The target is NAD(P)H-dependent oxidoreductase subunit E from Pseudomonadota.

Target sequence: MSDIAKPTMAAYDRYVLVCAGKNCTHHGEGPALYEELKTKLKQLGLTEGKIVIKRGKVHCFGVCTAGPLLCVQPDGVWYYAVDSERLDKIIDMHLIGGQPVTEWVFHQGPRCHA

Starting antibody Fv, numbered sequentially along each chain: VH: QVQLQESGPGLVKPSETLSLTCTVSGFEYPAGFKHWVRQAPGKGLEWLGVIHIYVPPQYNTPFTSRLTISVDTSKNQFSLKLSSVTAADTAVYYCARQELGALAHWGQGTLVTVSS VL: EIVLTQSPDFQSVTPKEKVTITCRASQSVSDKLHWYQQKPDQSPKLLIKHASTLESGIPSRFSGSGSGTDFTLTINSLEAEDAATYYCQQTYSQPYTFGQGTKLEIK

Predicted starting complex, target first:
């Protein structure tokens, strides 16, 4: 009887997802932001070691406007119109520092009550 | 590896301004929330304030009129100025750097004595 | 401001025994409660962040638990080098505050 072994996941502190779909932006800004995120996390030593940030891209978040869109889990914090400058501030303040950049947050939680 | 070092005069006269600098080394990215904390002899820890290059400093309430925290990114330093000092301001002053919401890195501390 | 009250203020303990220190917040701080160790003439050292997450490089005999208002730091098998003063800190709301400290001594 062959069983598929259950995978294991190493510990991590945050997971960042970027919308790389064609409907959030018009000129490849989402995929470009994802690659920039990936590169910066590696350069900062945030893909392994003391602070571990995982990242991924998705086709669509179901919010097809004001991209590039980015969310941080498990915080449940969602950012809009994230360019390179905003990405730098999010990495520094939120991912390393632990404090969301509330100015650029458009949603928090799974259910927002006010 | 992040290292912090406080520097400044160890003796300050009453009514004058206490001025300290914290130098951050071993970190290639210059940002981060940076804190000042003090500890009077034989007493507990007291949070003074925090600064980040992207936001204005925030101060503990009793110090809002006397405390200035600033940052110099070109020298990888941040500083504390506390005006109109009294003997009650005698303490060991620590600088610290925040990671994931907690103070992960601390300087060794510097004693500042306020005396005539 | 949020007051953190630690218990006990002082405890004399025998090596290898389990030690429990508590921190009670005057209002909920969610999981934004951190623990520090300070040995004589040294700077504080982060032990536990967010109530229960062990800081890198800290021995596994240290653990933290709790949320909201009631938090516990546990040392499961005390060693001589654990003689120190321990502080809790909340970062839920500014001004950030520390507990008054708990001093542990070795019998």
């Amino acid at each position: 009887m062959s069983d598929i072994a259950k995978p294991t996941m190493a510990a991590y502190d945050r997971y960042v997802l970027v919308c790389a779909g064609k409907n959030c932006t018009h000129h490849g800004e989402g995929p470009a932001l994802y690659e920039e995120l990936k590169t910066k996390l590696k350069q900062l030593g945030l893909t392994e070691g003391k602070i571990v940030i995982k990242r991924g891209k998705v086709h669509c978040f179901g919010v097809c406007t004001a991209g590039p869109l980015l969310c941080v889990q498990p915080d449940g914090v969602w950012y809009y119109a994230v360019d390179s400058e905003r990405l730098d501030k999010i990495i520094d303040m939120h991912l390393i520092g632990g404090q969301p950049v509330t100015e650029w947050v458009f949603h928090q939680g799974p259910r927002c009550h006010a | 590896q992040v290292q912090l070092q406080e520097s400044g005069p160890g003796l300050v006269k009453p009514s004058e301004t206490l001025s300290l600098t914290c130098t951050v080394s071993g970190f290639e990215y210059p940002a981060g929330f940076k804190h000042w904390v003090r500890q009077a002899p034989g007493k507990g820890l007291e949070w003074l304030g925090v600064i980040h290059i992207y936001v204005p400093p925030q101060y503990n309430t009793p110090f809002t009129s006397r405390l200035t925290i600033s940052v110099d990114t070109s020298k990888n330093q941040f500083s504390l100025k506390l005006s109109s000092v009294t003997a009650a301001d005698t303490a060991v002053y620590y600088c610290a750097r925040q990671e994931l919401g907690a103070l992960a890195h601390w300087g060794q501390g510097t004693l500042v004595t306020v005396s005539s | 401001e949020i007051v953190l009250t630690q218990s006990p203020d002082f405890q004399s303990v025998t090596p290898k025994e389990k030690v429990t220190i508590t921190c009670r917040a005057s209002q909920s701080v969610s999981d934004k409660l951190h623990w520090y160790q300070q040995k004589p003439d040294q700077s504080p050292k982060l032990l536990i962040k967010h109530a229960s997450t062990l800081e890198s490089g800290i021995p596994s005999r240290f653990s933290g638990s709790g949320s909201g208002t009631d938090f516990t730091l546990t040392i499961n098998s005390l060693e001589a080098e654990d003689a120190a003063t321990y502080y809790c800190q909340q970062t839920y709301s500014q001004p950030y505050t520390f507990g008054q400290g708990t001093k542990l001594e070795i019998k």

The structures and binding effects below may be plausible, but all are computed and none is measured.

## Trial 1: H:E99Y

Per the model, binding after H:E99Y drops far below that of the starting design, the first baseline. In CDR-H3, H:Glu99 forms a salt bridge with target Lys50 and rests against target Ile51. Tyrosine removes the charge and adds a bulky ring, either of which may suit this spot poorly, but the variant has no reliable pose to inspect. The baseline stays.

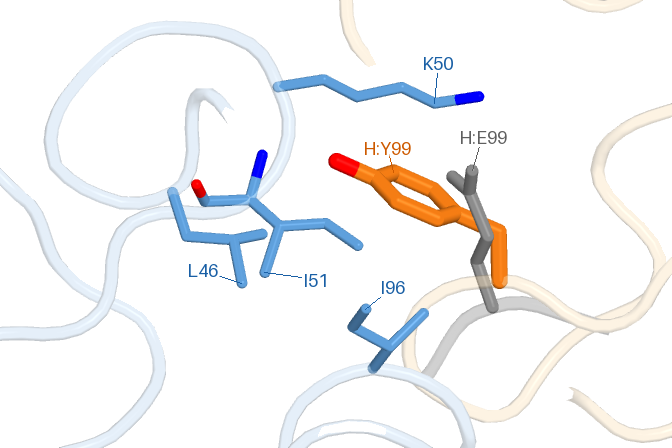
H:E99Y laid onto the baseline pose, with the old side chain in gray, the new one in orange, and target Leu46, Lys50, Ile51 and Ile96 in blue. The close-ups each come from a single predicted structure, whose polar contacts are dashed; the text counts only contacts that most of the models share.

## Trial 2: L:D31K

The L:D31K variant loses much of its predicted affinity. L:Asp31, in CDR-L1, has no persistent contact with the target, yet reversing its charge leaves the complex without a dependable pose. The contacts do not explain the loss, and the mutation is dropped.

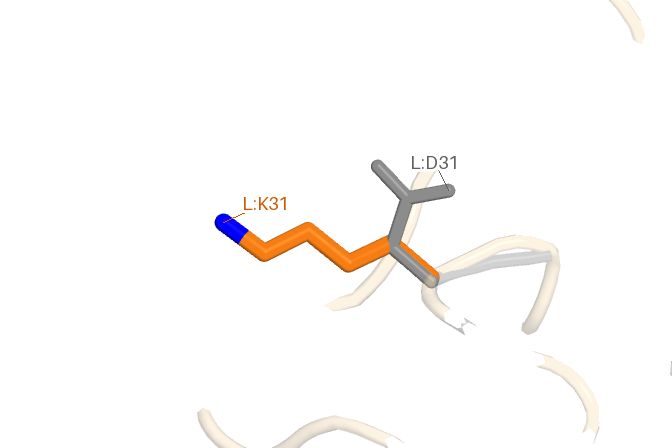
L:D31K laid onto the baseline pose, with no target residue near enough to draw.

## Trial 3: H:V55Y/H:Q98H

Relative to the baseline, H:V55Y/H:Q98H is predicted to strongly disfavor complex formation. H:Val55 in CDR-H2 grazes target Met93, while H:Gln98 in CDR-H3 hydrogen-bonds to the backbone of target Gly97. The variant cannot be placed with confidence. Tyrosine may crowd the first site, or histidine may miss the bond at the second, but the effects are not separable. Neither is kept.

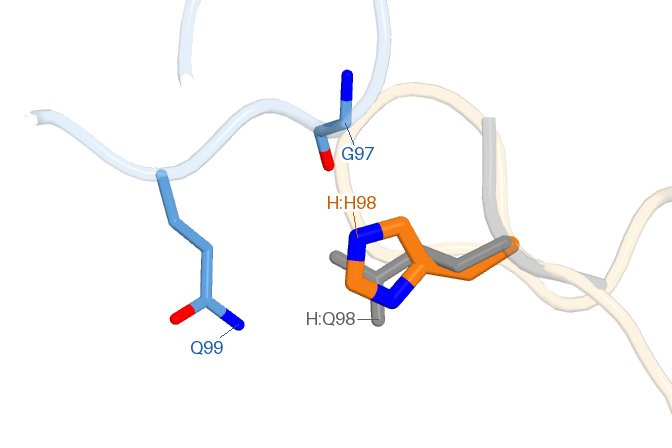
H:Q98H laid onto the baseline pose, beside target Gly97 and Gln99.

## Trial 4: H:E28K

All told, the H:E28K variant is expected to bind more strongly. H:Glu28 in CDR-H1 makes no lasting contact, whereas lysine brushes target Gln43, Leu44 and Gly45. The gain may come from this light contact or from removing a negative charge near a partly acidic surface. This variant becomes the baseline.

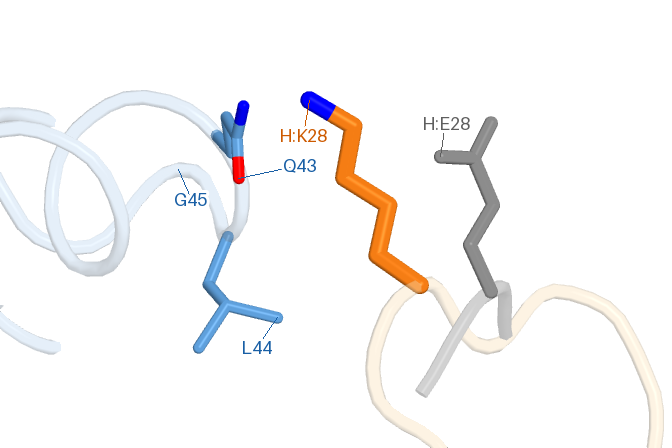
H:E28K beside target Gln43, Leu44 and Gly45.

## Trial 5: H:L100I

Modelled binding moves downward after H:L100I. H:Leu100 in CDR-H3 lies against target Asp13 and Ile51 and shares a backbone hydrogen bond with target Ile96. Isoleucine preserves that bond and the Ile51 contact but loses Asp13. The two side chains are equal in size, so branching nearer the backbone probably fits less well. Leucine stays.

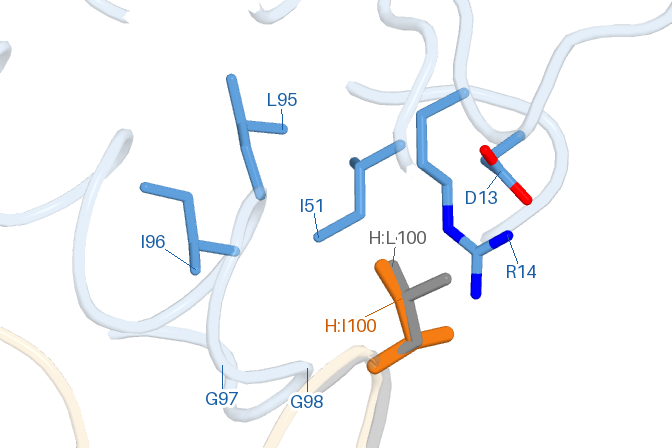
H:L100I among target Asp13, Arg14, Ile51 and Leu95 through Gly98.

## Trial 6: H:Q98M/H:L100F

The H:Q98M/H:L100F variant suffers a large loss of computed affinity. With no trustworthy pose, the explanation rests on the old contacts. Methionine cannot reproduce the amide hydrogen bond from H:Gln98 to target Gly97, and phenylalanine may be too large for the space H:Leu100 fills by target Asp13 and Ile51. Either could be responsible, and both are dropped.

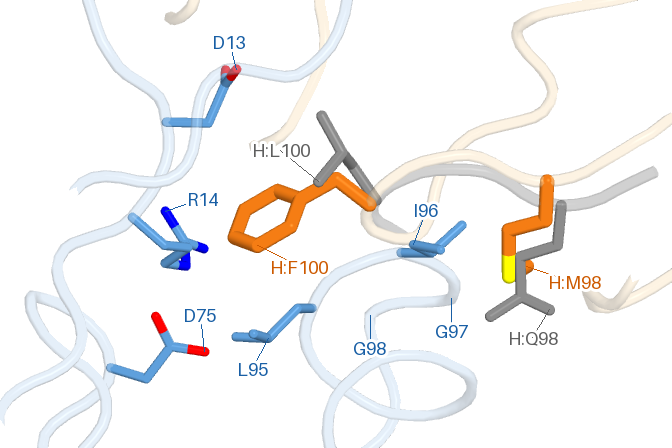
H:Q98M/H:L100F with target Asp13, Arg14, Asp75 and Leu95 through Gly98.

## Trial 7: H:K28L

Relative to the baseline, H:K28L seems to leave predicted complex formation about unchanged. Leucine settles against target Leu44, replacing the glancing contacts of H:Lys28 with target residues 43 to 45. A neutral side chain does about as well as lysine, which suggests that positive charge is unnecessary here. H:Lys28 remains.

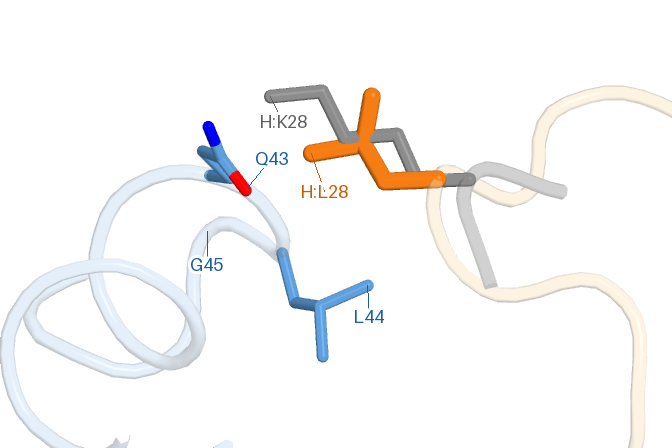
H:K28L beside target Gln43, Leu44 and Gly45.

## Trial 8: H:H52N

Overall, the H:H52N variant binds more strongly in the model. In the baseline, H:His52 of CDR-H2 hydrogen-bonds to target Asp92 and leans on target Met93. Asparagine keeps only the hydrogen bond. Elsewhere, H:Lys28 now sits against target Leu44, and H:Tyr54 loses its contact with Met93. The compact amide may serve Asp92 with less crowding, though the contacts alone do not settle this. The mutation joins the baseline.

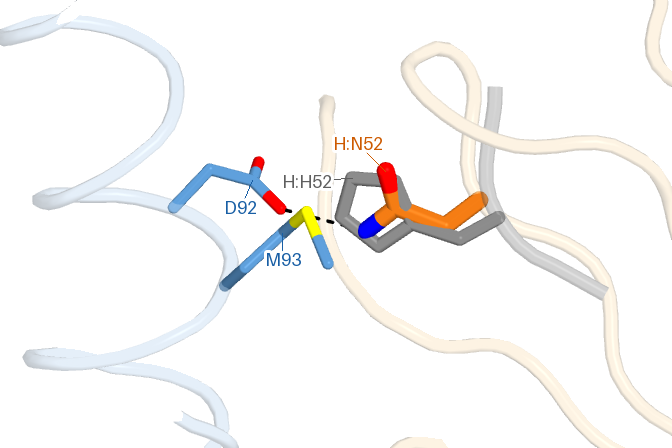
H:H52N with target Asp92 and Met93.

## Trial 9: H:Y54W

Per the model, binding after H:Y54W moves neither clearly up nor down. H:Tyr54 in CDR-H2 lies on Lys89 and Asp92 of a target helix. Tryptophan also covers target Glu85, Asp88 and Met93 and hydrogen-bonds to Asp92, while H:Gln98 loses its packing against target Gly97. Either aromatic ring appears acceptable, and the wider footprint brings no evident benefit. Tyrosine stays.

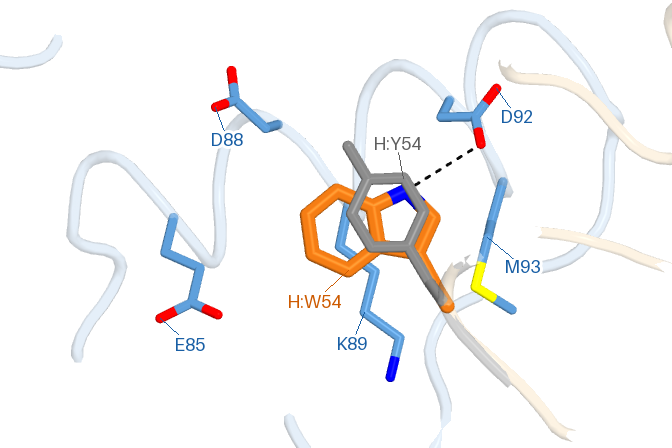
H:Y54W with target Glu85, Asp88, Lys89, Asp92 and Met93.

## Trial 10: H:E99A

The H:E99A variant loses a great deal of predicted affinity. The salt bridge to target Lys50 and the contact with target Ile51 disappear, and the pose shifts, leaving alanine just touching target Asp83. H:Lys28, H:Tyr29 and H:Gln98 also lose their packing against target Leu44, Ile96 and Gly97, respectively. H:Glu99 therefore seems to help position the whole binder, and it is retained.

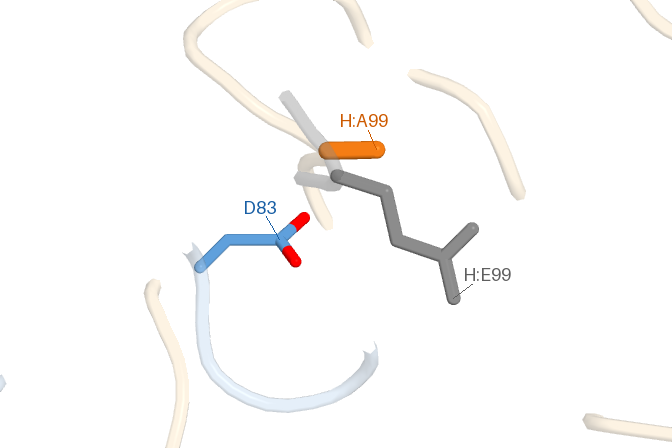
H:E99A near target Asp83, with the old binder laid onto the new pose.

## Trial 11: H:I53K/H:R97Y

Compared with the baseline, H:I53K/H:R97Y is computed to favor complex formation. Neither isoleucine nor lysine at H:53 in CDR-H2 holds a target contact, and both arginine and tyrosine at H:97 in CDR-H3 only skim target Ile96. H:Glu99 gains packing against target Lys50, while H:Tyr29 loses target Leu44. The effect may be indirect, through loop shape, and cannot be assigned to either mutation. Both carry forward.

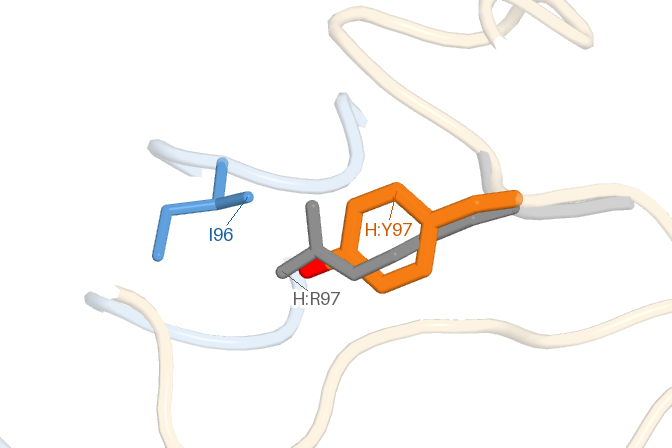
H:R97Y beside target Ile96.

## Trial 12: H:Y54D

All told, the H:Y54D variant is predicted to bind far more weakly. In this baseline, H:Tyr54 spans target Lys89, Asp92 and Met93, and with aspartate no convincing pose emerges. The likely costs are the lost aromatic surface and a negative charge placed near target Asp88 and Asp92. The baseline is unchanged.

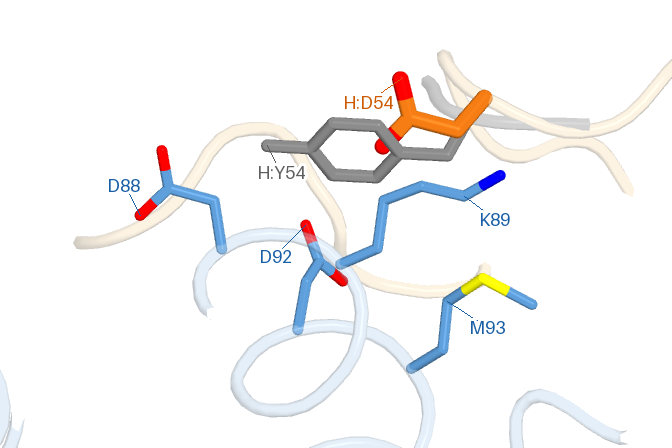
H:Y54D laid onto the baseline pose, with target Asp88, Lys89, Asp92 and Met93.

## Trial 13: H:A31G/H:Y97R

Computed binding moves upward after H:A31G/H:Y97R, which restores the original H:Arg97. The mutated positions keep their marginal contacts, H:31 in CDR-H1 with target Asp92 and H:97 with target Ile96. Nearby, H:Tyr29 regains target Leu44 and now both presses against Asp92 and hydrogen-bonds to it, while H:Glu99 gives up its added packing with target Lys50. Glycine may let CDR-H1 seat the tyrosine better, but its effect is not isolated from the reversion. This variant becomes the baseline.

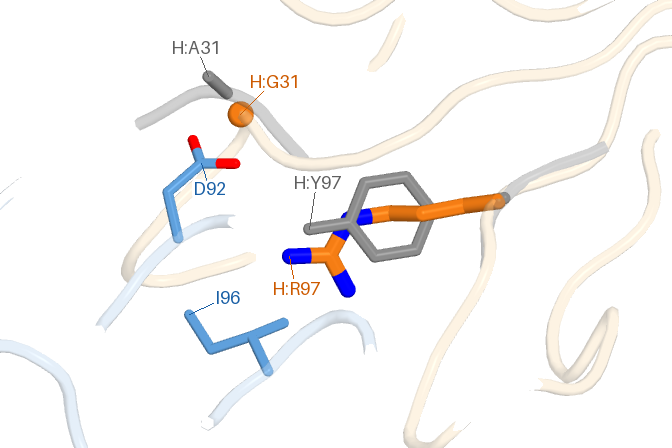
H:A31G/H:Y97R with target Asp92 and Ile96.

## Trial 14: L:E55Y

The L:E55Y variant loses affinity in the model. L:Glu55 in CDR-L2 forms a salt bridge with target Lys50, which tyrosine scarcely reaches. That lysine also loses its salt bridge with H:Glu99 and its hydrogen bond with H:His105. A neutral ring appears to disrupt the whole polar cluster, and the mutation is dropped.

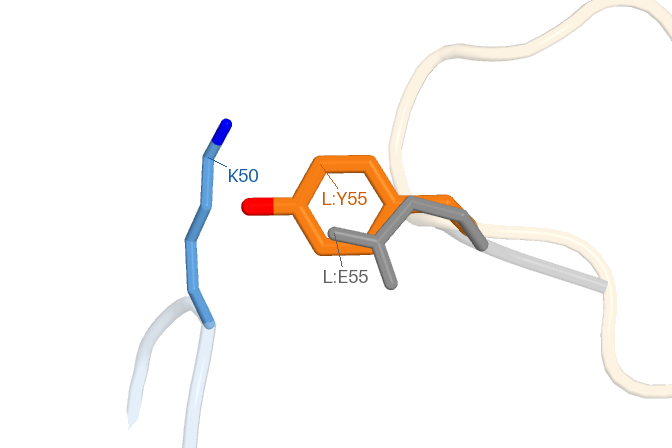
L:E55Y beside target Lys50.

## Trial 15: H:G101D/L:E55D

Relative to the baseline, H:G101D/L:E55D is expected to leave complex formation essentially unaffected. In CDR-H3, H:Asp101 keeps the backbone hydrogen bond that glycine makes with target Gly97, and L:Asp55 keeps the salt bridge to target Lys50. H:Glu99 and H:His105 lose their bonds to that lysine, while L:Tyr96 gains a hydrogen bond to target Gln99. The retained acid may explain the contrast with trial 14, although H:G101D could be compensating. Neither mutation is kept.

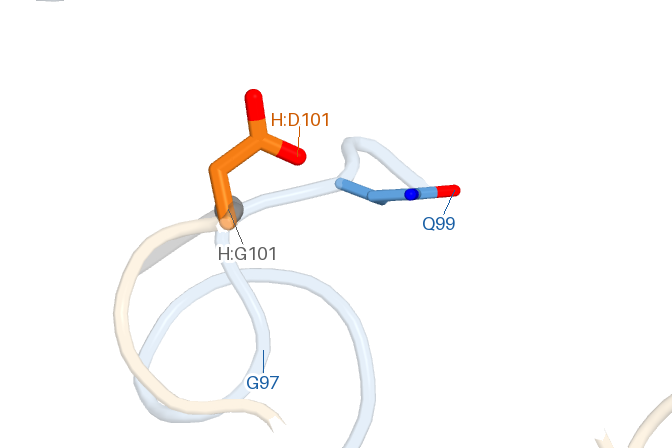
H:G101D with target Gly97 and Gln99.

## Trial 16: H:E99D

On balance, the H:E99D variant is predicted to bind about as well as the baseline. The shorter aspartate still rests on target Ile51 but makes no salt bridge with target Lys50, which also loses its hydrogen bond to H:His105. This particular bridge thus looks dispensable. Taken with the alanine and tyrosine results, this suggests that moderate size, negative charge or both matter here. H:Glu99 stays.

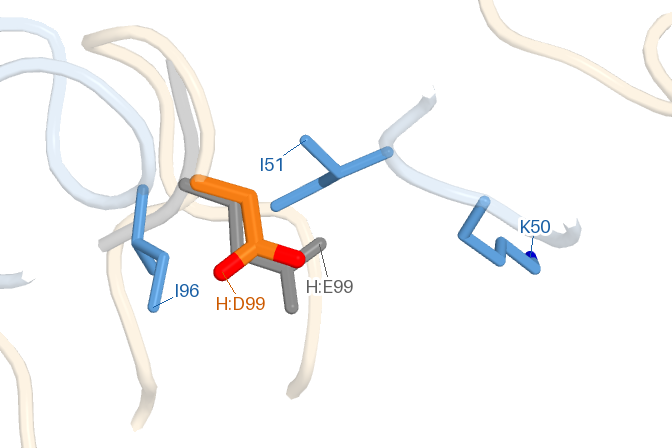
H:E99D with target Lys50, Ile51 and Ile96.

## Resulting design

The best design is the trial 13 variant, which carries H:E28K/H:A31G/H:H52N/H:I53K. It is predicted to bind far better than the start, with a confidently modelled interface.

Final sequence: VH: QVQLQESGPGLVKPSETLSLTCTVSGFKYPGGFKHWVRQAPGKGLEWLGVINKYVPPQYNTPFTSRLTISVDTSKNQFSLKLSSVTAADTAVYYCARQELGALAHWGQGTLVTVSS VL: EIVLTQSPDFQSVTPKEKVTITCRASQSVSDKLHWYQQKPDQSPKLLIKHASTLESGIPSRFSGSGSGTDFTLTINSLEAEDAATYYCQQTYSQPYTFGQGTKLEIK

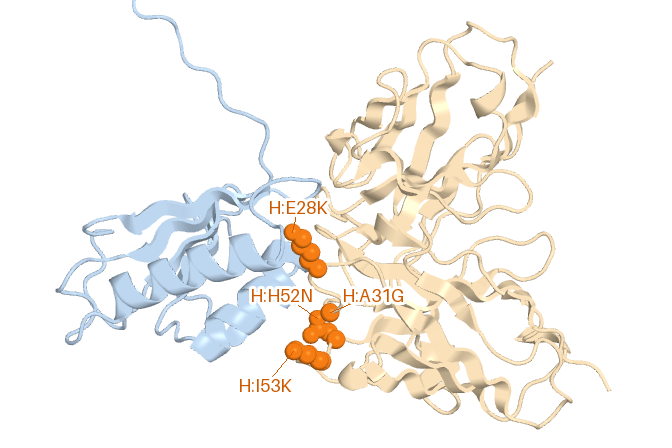
The whole final complex, with the target in pale blue, the binder in pale orange and the side chains that differ from the start as orange spheres.

## What the target wants

Along the target helix bearing Lys89, Asp92 and Met93, the predictions favor aromatic cover and hydrogen-bond donors. Tyrosine or tryptophan suits H:54, and asparagine is preferred to histidine at H:52. In the final model, H:Asn52, H:Tyr29 and the H:Gly32 backbone all bond to target Asp92, while H:Phe33 and H:Val55 cover target Met93. Beside target Leu44, lysine or leucine at H:28 is preferred to glutamate. H:Gly31 and H:Lys53 accompany gains, but neither is tested alone.

In CDR-H3, the predictions favor keeping H:Gln98 bonded to target Gly97, an acid at H:99 against target Ile51, and leucine at H:100 reaching target Asp13. The backbone of H:100 and H:101 pairs with that of target Ile96 and Gly97. Target Lys50 appears to want at least one acidic partner, which L:55 can supply.

The predictions argue against aspartate at H:54, alanine or tyrosine at H:99, isoleucine at H:100, tyrosine at L:55 and lysine at L:31. Both double mutations that replace H:Gln98 also fare poorly, though the share due to that position is unknown.